Mutating a minibinder against a bacterial HEPN domain-containing protein

The target is a HEPN domain-containing protein from bacteria.

Target sequence: MAKLAQAWQRSSREDFKVAKSLFDNKHYAYCLFFCHLAVEKALKRIYLLRQQKLPPFVHNLVRIADESGLQLDNALRMDLQELTTFNIKARYEIVKAQFHRQANKSYTQKWPTRSTEILNLLKKAR

Starting minibinder: MEEKKNFLLDYAQLRMQLDMYADDIAEEIKKKYNLSDEEYAEFSYRLEVLTDELLRKFKASGPGDISKALEEAQKAIEEFVKQ

The predicted pose of the binder on its target:
């Protein structure tokens, strides 16, 4: 339990560093995918700590957060909903092409900042 | 010697491909063996640990052998699935 929570925290931090590097190198779609990965692992850690059992293996961030017992305000819920789509869009070839076009600098630039805020919030959650 | 300027992108692409492949495999195994949700989660997180190790090895190898790294990763996943 404690080892897995620590591993998820470390992996979340590593994924987010990659996300920021991808943004700096103008690989915006991949930046968004790694933002999802970082937040997902942070939420899985919260779930594990609160419920003392393995979280469900899903990519739906709102499901993980809700089932962990974390209370989401509307803004955070909407952010987690949108972050969830980044994983889904990357998986499907047809949607993937559209996702790469949608993920330009203007759209993507807010997500490293929002992800930082979310990750800090999750770090403090009890 | 491979082009080294976009190693970050190569790593990101490899990670995404392996995550997708591993998730597809886990879903196939869940259906084939009718795994409970708990069994599915345990299998999937063990597979996630494997893929993280494979990606870490790729990152440590440096640029040059992306095709070999992908082949090794797919082989390791196939071997794990036979469990």
């Amino acid at each position: 339990m404690a080892k897995l929570a620590q591993a998820w925290q470390r992996s979340s931090r590593e994924d987010f560093k990659v996300a920021k590097s991808l943004f700096d190198n103008k690989h915006y779609a991949y930046c968004l995918f790694f933002c999802h990965l970082a937040v997902e692992k942070a939420l899985k850690r919260i779930y594990l700590l609160r419920q003392q059992k393995l979280p469900p293996f899903v990519h739906n961030l709102v499901r993980i957060a809700d089932e962990s017992g974390l209370q989401l305000d509307n803004a955070l819920r909407m952010d987690l909903q949108e972050l969830t789509t980044f994983n889904i869009k990357a998986r499907y070839e047809i949607v993937k092409a559209q996702f790469h076009r949608q993920a330009n600098k203007s759209y993507t630039q807010k997500w490293p900042t929002r992800s930082t805020e979310i990750l800090n919030l999750l770090k403090k959650a009890r | 010697m491979e082009e080294k300027k976009n190693f970050l992108l190569d790593y990101a692409q490899l990670r995404m491909q392996l995550d997708m492949y591993a998730d597809d495999i886990a879903e196939e195994i869940k259906k084939k063996y009718n795994l409970s949700d708990e069994e599915y989660a345990e299998f999937s997180y063990r597979l996630e640990v494997l893929t993280d190790e494979l990606l870490r090895k790729f990152k440590a190898s440096g640029p040059g052998d992306i095709s070999k790294a992908l082949e090794e990763a797919q082989k390791a996943i196939e071997e794990f699935v036979k469990q």

All structures and binding effects described here come from computer prediction, not from experiments.

The first candidate changes A to G at position 12, M to L at position 20 and E to A at position 48, and is predicted to bind more weakly than the starting design, which remains the baseline. Binder A12 nestles against target L22, Y30 and F34, whereas glycine only grazes the two rings and favors a helix less. A48 gives up a hydrogen bond to target W8, while L20 still meets target R91.

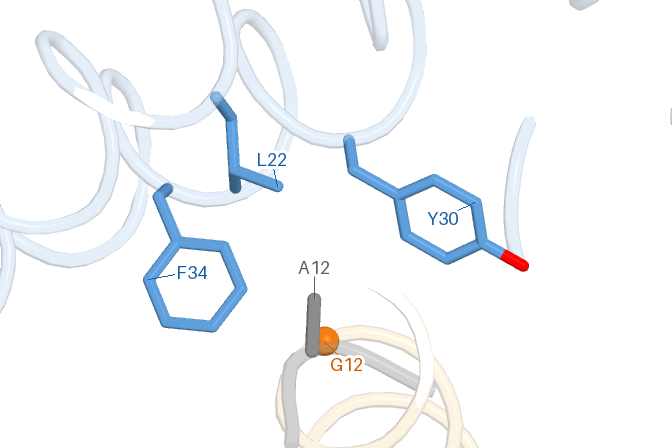
A to G at position 12 near target L22, Y30 and F34, with the old side chain gray, the new orange and target residues blue. Each close-up shows one of several predicted models, with close polar atoms joined by dashes; the text follows the consensus of the predictions, so the two can differ.

Next come K to S at position 5, R to K at position 15, M to V at position 16 and F to L at position 43. This candidate is predicted to bind more tightly and becomes the baseline. On the binder's first helix, S5 gains hydrogen bonds to target H27, K15 trades a salt bridge to target D15 for contact with F33, and V16 stays against target Y30 and F33. L43 is off the interface. On the second helix, binder E48 gains a salt bridge to target K44. No single mutation can take the credit.

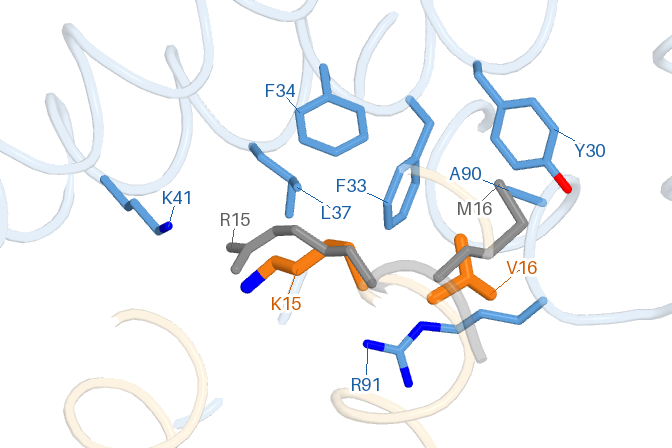
R to K at position 15 and M to V at position 16, with target Y30, F33, F34 and L37.

With L to D at position 9, D to S at position 19 and E to H at position 48, predicted binding is far weaker. Binder D9 puts a charge where leucine covered target H27 and Y30, probably a poor exchange. H48 touches target F57 but loses the bonds to W8 and K44, and S19 loses what little contact aspartate had.

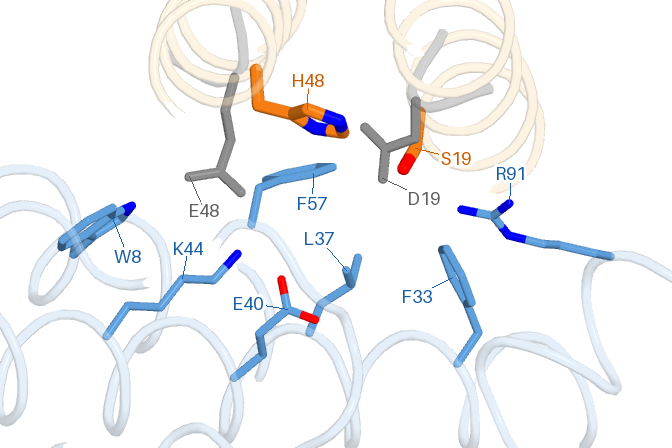
E to H at position 48 and D to S at position 19, with target W8, K44, F57 and R91.

Changing M to S at position 1, Q to R at position 13, Y to W at position 40 and Y to F at position 45 leaves predicted binding about the same, so the baseline stays. Binder F45 lies against target L4 and W8 without tyrosine's hydrogen bonds to the P55 and P56 backbone, suggesting those are dispensable. W40 still meets target F57, R13 adds target I94, and S1 makes no lasting contact.

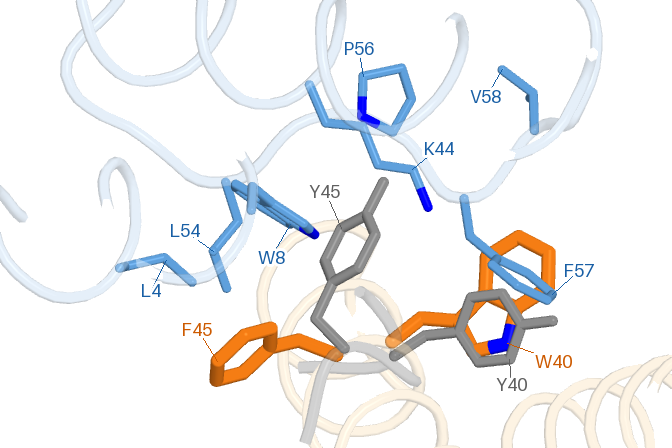
Y to F at position 45 and Y to W at position 40, with target L4, W8 and F57.

A candidate with V to P at position 16, D to N at position 23, D to I at position 52 and R to Q at position 56 is predicted to bind much more weakly. Salt bridges disappear between binder 23 and target R91, binder 52 and target K41, and binder 56 and target E14. Proline keeps only target F33 and probably distorts the first helix.

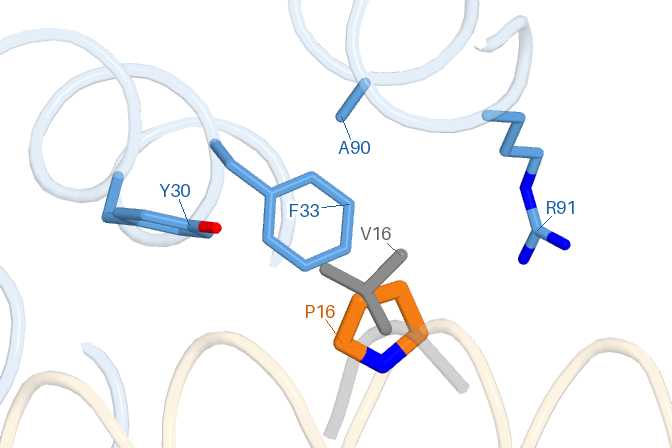
V to P at position 16, with target Y30, F33, A90 and R91.

Combining L to K at position 8, K to I at position 15, D to G at position 19 and D to A at position 52 also gives far weaker predicted binding. The binder cannot be placed reliably, so its new contacts are unknown. Plausible costs include a charge where binder L8 covered target L22, a mid-helix glycine and removal of the partner for target K41.

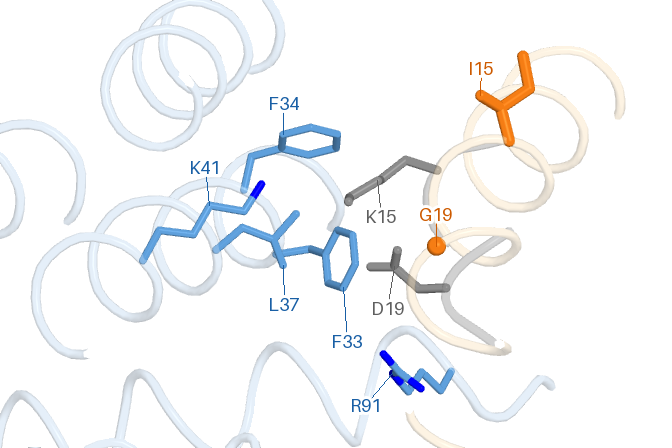
K to I at position 15 and D to G at position 19, overlaid on the earlier pose near target F33, F34, L37 and K41.

The next candidate has L to Y at position 8, A to L at position 41, Y to Q at position 45 and V to I at position 49, and is predicted to bind far more weakly. Binder Y8 loses target L22 and N25, and polar Q45 loses K44 and F57. L41 spreads along the target's L54 to F57 loop, apparently without compensating, and I49 still just brushes target L4.

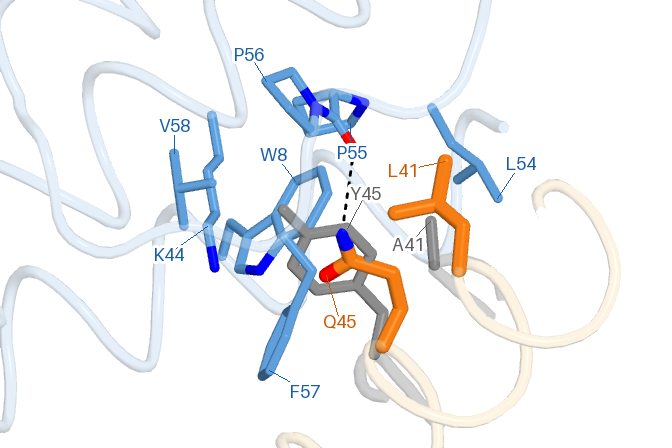
Y to Q at position 45 and A to L at position 41, with target W8 and the loop around F57.

Mutating L to V at position 9 and Y to L at position 11 yields tighter predicted binding and a new baseline. Binder V9 keeps target H27 but loses Y30, and L11 keeps target V18 but loses F34. These shrinking contacts do not explain the gain.

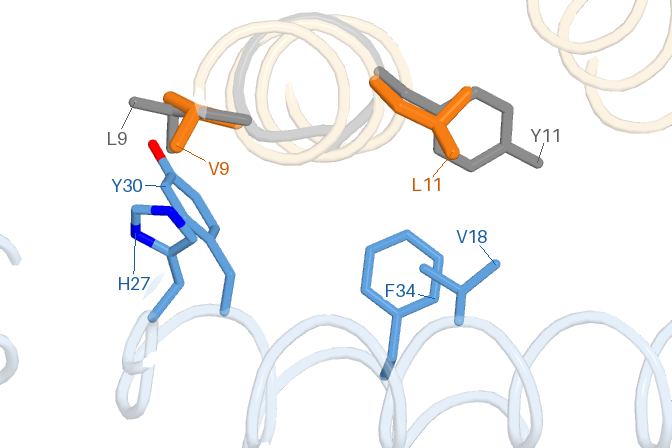
L to V at position 9 and Y to L at position 11, with target V18, H27, Y30 and F34.

Together, L to F at position 8, Q to K at position 13, Y to Q at position 40 and A to L at position 41 are predicted to bind more weakly. Binder Q40 lets go of target F57, and K13 hardly reaches target Y30. F8 gains target L22 at the expense of N25, and L41 meets target L54 and F57. Binder V16 and M20 also lose target A90 and R91, respectively, which may contribute.

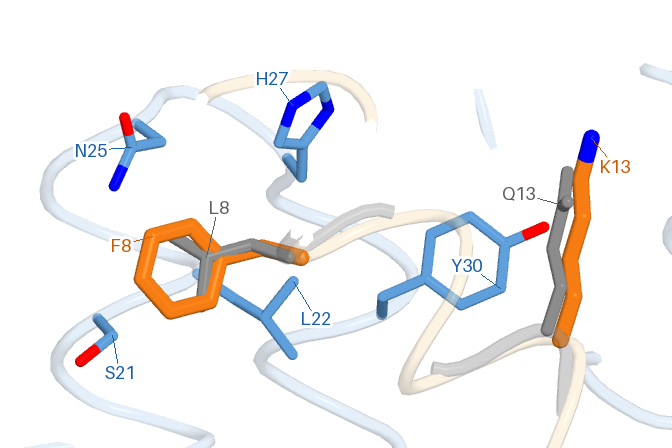
L to F at position 8 and Q to K at position 13, with target S21, L22, N25 and Y30.

Predicted binding is also weaker with K to Y at position 4, Q to N at position 13, D to N at position 23 and R to L at position 56. Binder N23 loses the bonds to target H59 and R91, and L56 loses the salt bridge to target E14, although binder K59 picks that up. Y4 stays peripheral, and a hydrogen bond from N13 to target Y30 seems insufficient compensation.

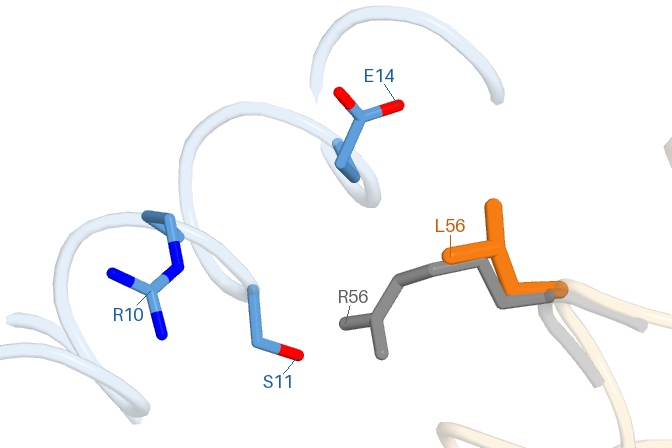
R to L at position 56, with target R10, S11 and E14.

A candidate carrying Q to K at position 13, S to G at position 44, Y to L at position 45 and E to G at position 48 is predicted to bind about as tightly as the baseline, which is kept. Binder L45 finds hydrophobic partners in target L4, W8 and L54, K13 reaches target I94, and G44 retreats from target F57. G48 loses the bonds to target W8 and K44, so they are either nonessential or offset here.

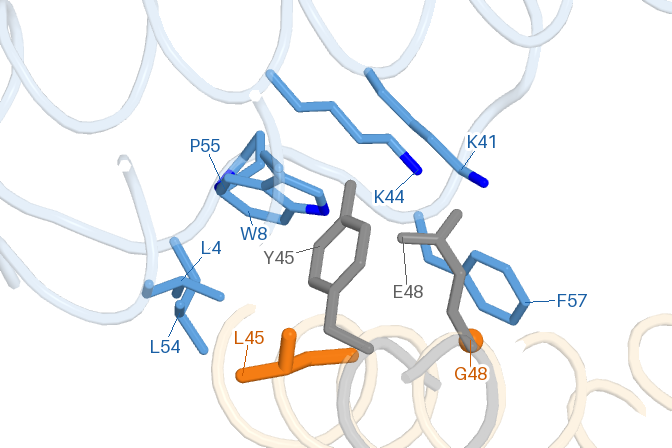
Y to L at position 45 and E to G at position 48, with target L4, W8, K44 and L54.

Switching S to L at position 5, A to M at position 12, M to L at position 20 and S to F at position 44 is predicted to make binding much weaker. No dependable complex emerges. Leucine cannot supply the side-chain hydrogen bond from binder S5 to target H27, and the larger M12 and F44 may crowd target Y30 and F57, respectively.

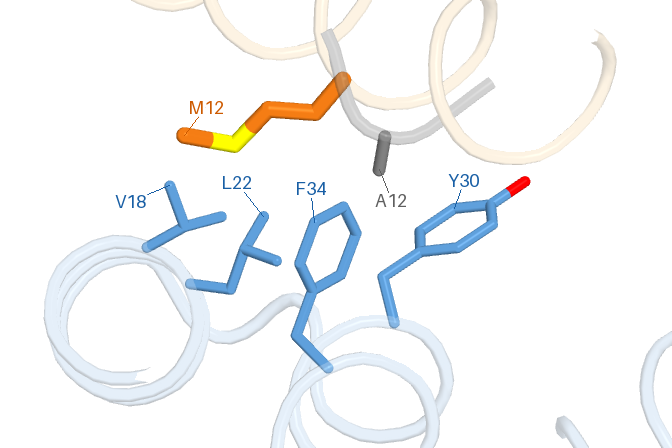
A to M at position 12, with target V18, L22, Y30 and F34.

With D to Y at position 19 and M to A at position 20, the binder is predicted to bind more weakly. Its Y19 reaches target L37 and hydrogen bonds to K41, but both mutations abandon target R91, one losing a salt bridge and the other side-chain packing. That trade appears unfavorable.

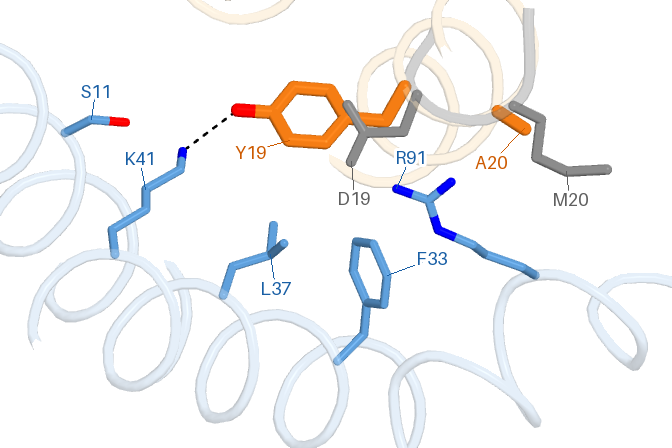
D to Y at position 19 and M to A at position 20, with target L37, K41 and R91.

Another candidate takes S to R at position 5, A to W at position 12, Y to F at position 40 and S to T at position 44. Predicted binding is far weaker, and the binder's placement is uncertain. Tryptophan probably cannot fit where binder A12 meets target Y30 and F34, though replacing the serine bonded to target H27 may also matter.

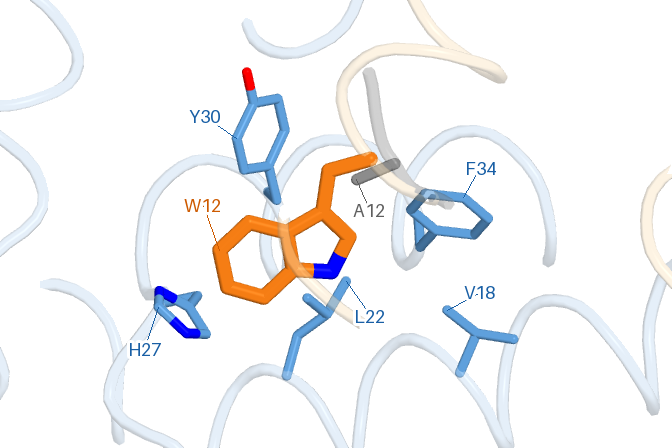
A to W at position 12, overlaid on the earlier pose near target L22, Y30 and F34.

The pair Y to D at position 45 and K to Y at position 59 is predicted to bind far more weakly. Binder D45 retains only target W8, losing K44, P55 and F57. Since binder K59 had little contact to lose, a short, charged side chain on this largely hydrophobic patch is the likelier cause.

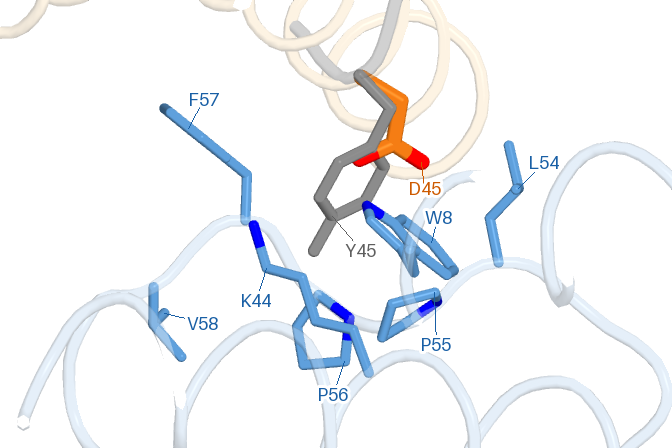
Y to D at position 45, with target W8, K44, P55 and F57.

Much weaker binding is likewise predicted for A to W at position 41, S to V at position 44 and Y to N at position 45. Binder W41 covers target P55, P56 and F57, and V44 keeps F57, but N45 holds only target W8. The results so far suggest that position 45 needs a large hydrophobic side chain.

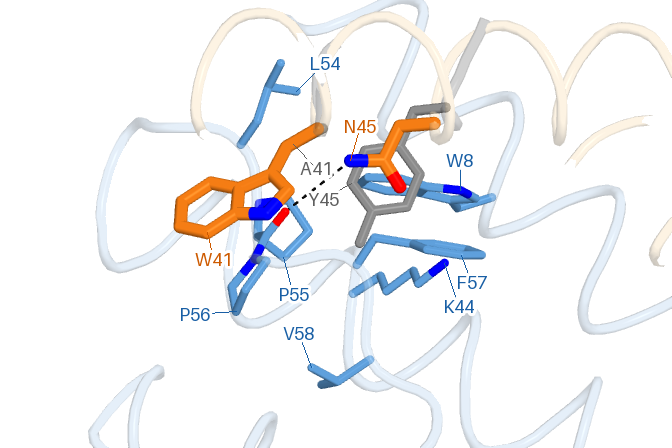
Y to N at position 45 and A to W at position 41, with target W8, P55, P56 and F57.

Changing V to L at position 9, S to G at position 44 and K to N at position 82 gives a candidate predicted to bind more tightly, and it becomes the baseline. The restored binder L9 regains target Y30, as does V16, while S5 regains target N25. G44 only skims target F57, and N82 is away from the interface. Better coverage of Y30 is a plausible explanation, though not an isolated one.

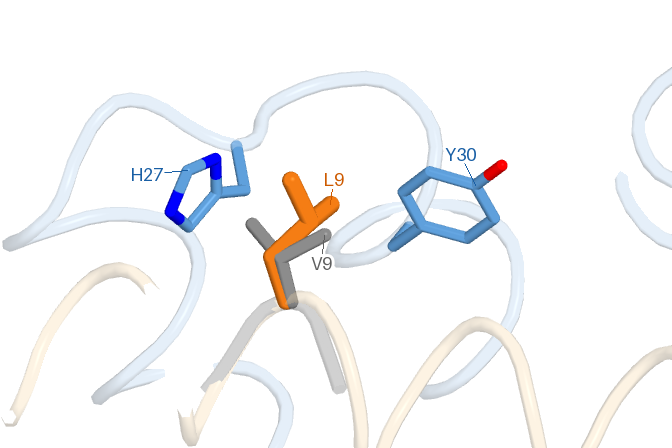
V to L at position 9, with target H27 and Y30.

Mutating L to F at position 14 and D to P at position 19 brings far weaker predicted binding. Neither new residue holds onto the target, yet binder S5 loses target N25 and binder K15 loses target F33. Proline probably bends the first helix and unseats those contacts.

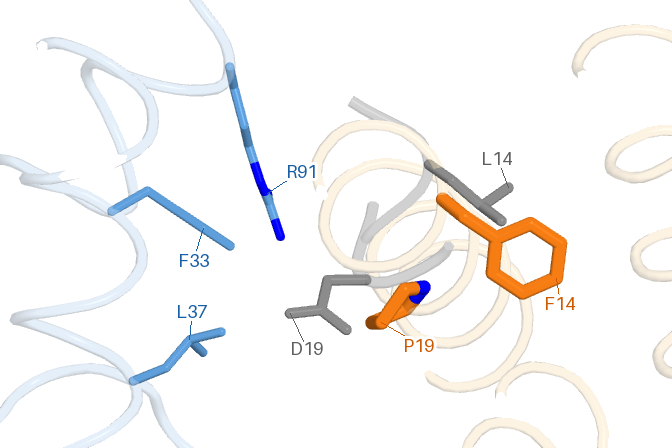
D to P at position 19 and L to F at position 14, with target F33, L37 and R91.

The best design overall is the baseline that introduced N82, and it is predicted to bind far more tightly than the start. It differs from the start at binder S5, L11, K15, V16, L43, G44 and N82.

Final sequence: MEEKSNFLLDLAQLKVQLDMYADDIAEEIKKKYNLSDEEYAELGYRLEVLTDELLRKFKASGPGDISKALEEAQKAIEEFVNQ

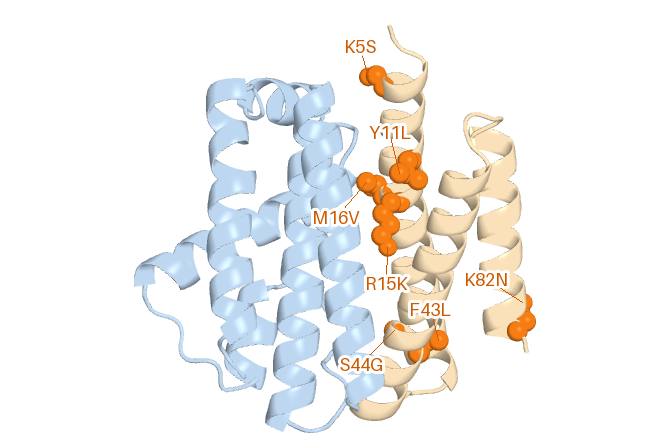
The final complex, with the target pale blue, the binder pale orange and side chains that differ from the start as orange spheres.

The predictions favor a closely fitted first helix on the target's L22, Y30, F33 and F34 surface, with leucines at binder positions 8 and 9, a small alanine at 12, and K15 and V16 alongside. Binder S5 hydrogen bonds to target H27, while M20 and D23 engage target R91. On the second helix, they favor a large hydrophobic residue at 45 (tyrosine, phenylalanine or leucine) near target W8, an aromatic at 40 against target F57, and D52 and R56 opposite target K41 and E14. Binder E48 complements target K44 but seems less essential.

They disfavor proline in the first helix, glycine or bulk at 12, charge at 8 or 9, polar replacements such as Q, N or D at 45, and neutralizing 23, 52 or 56. Because the mutations came in groups, each preference is an inference.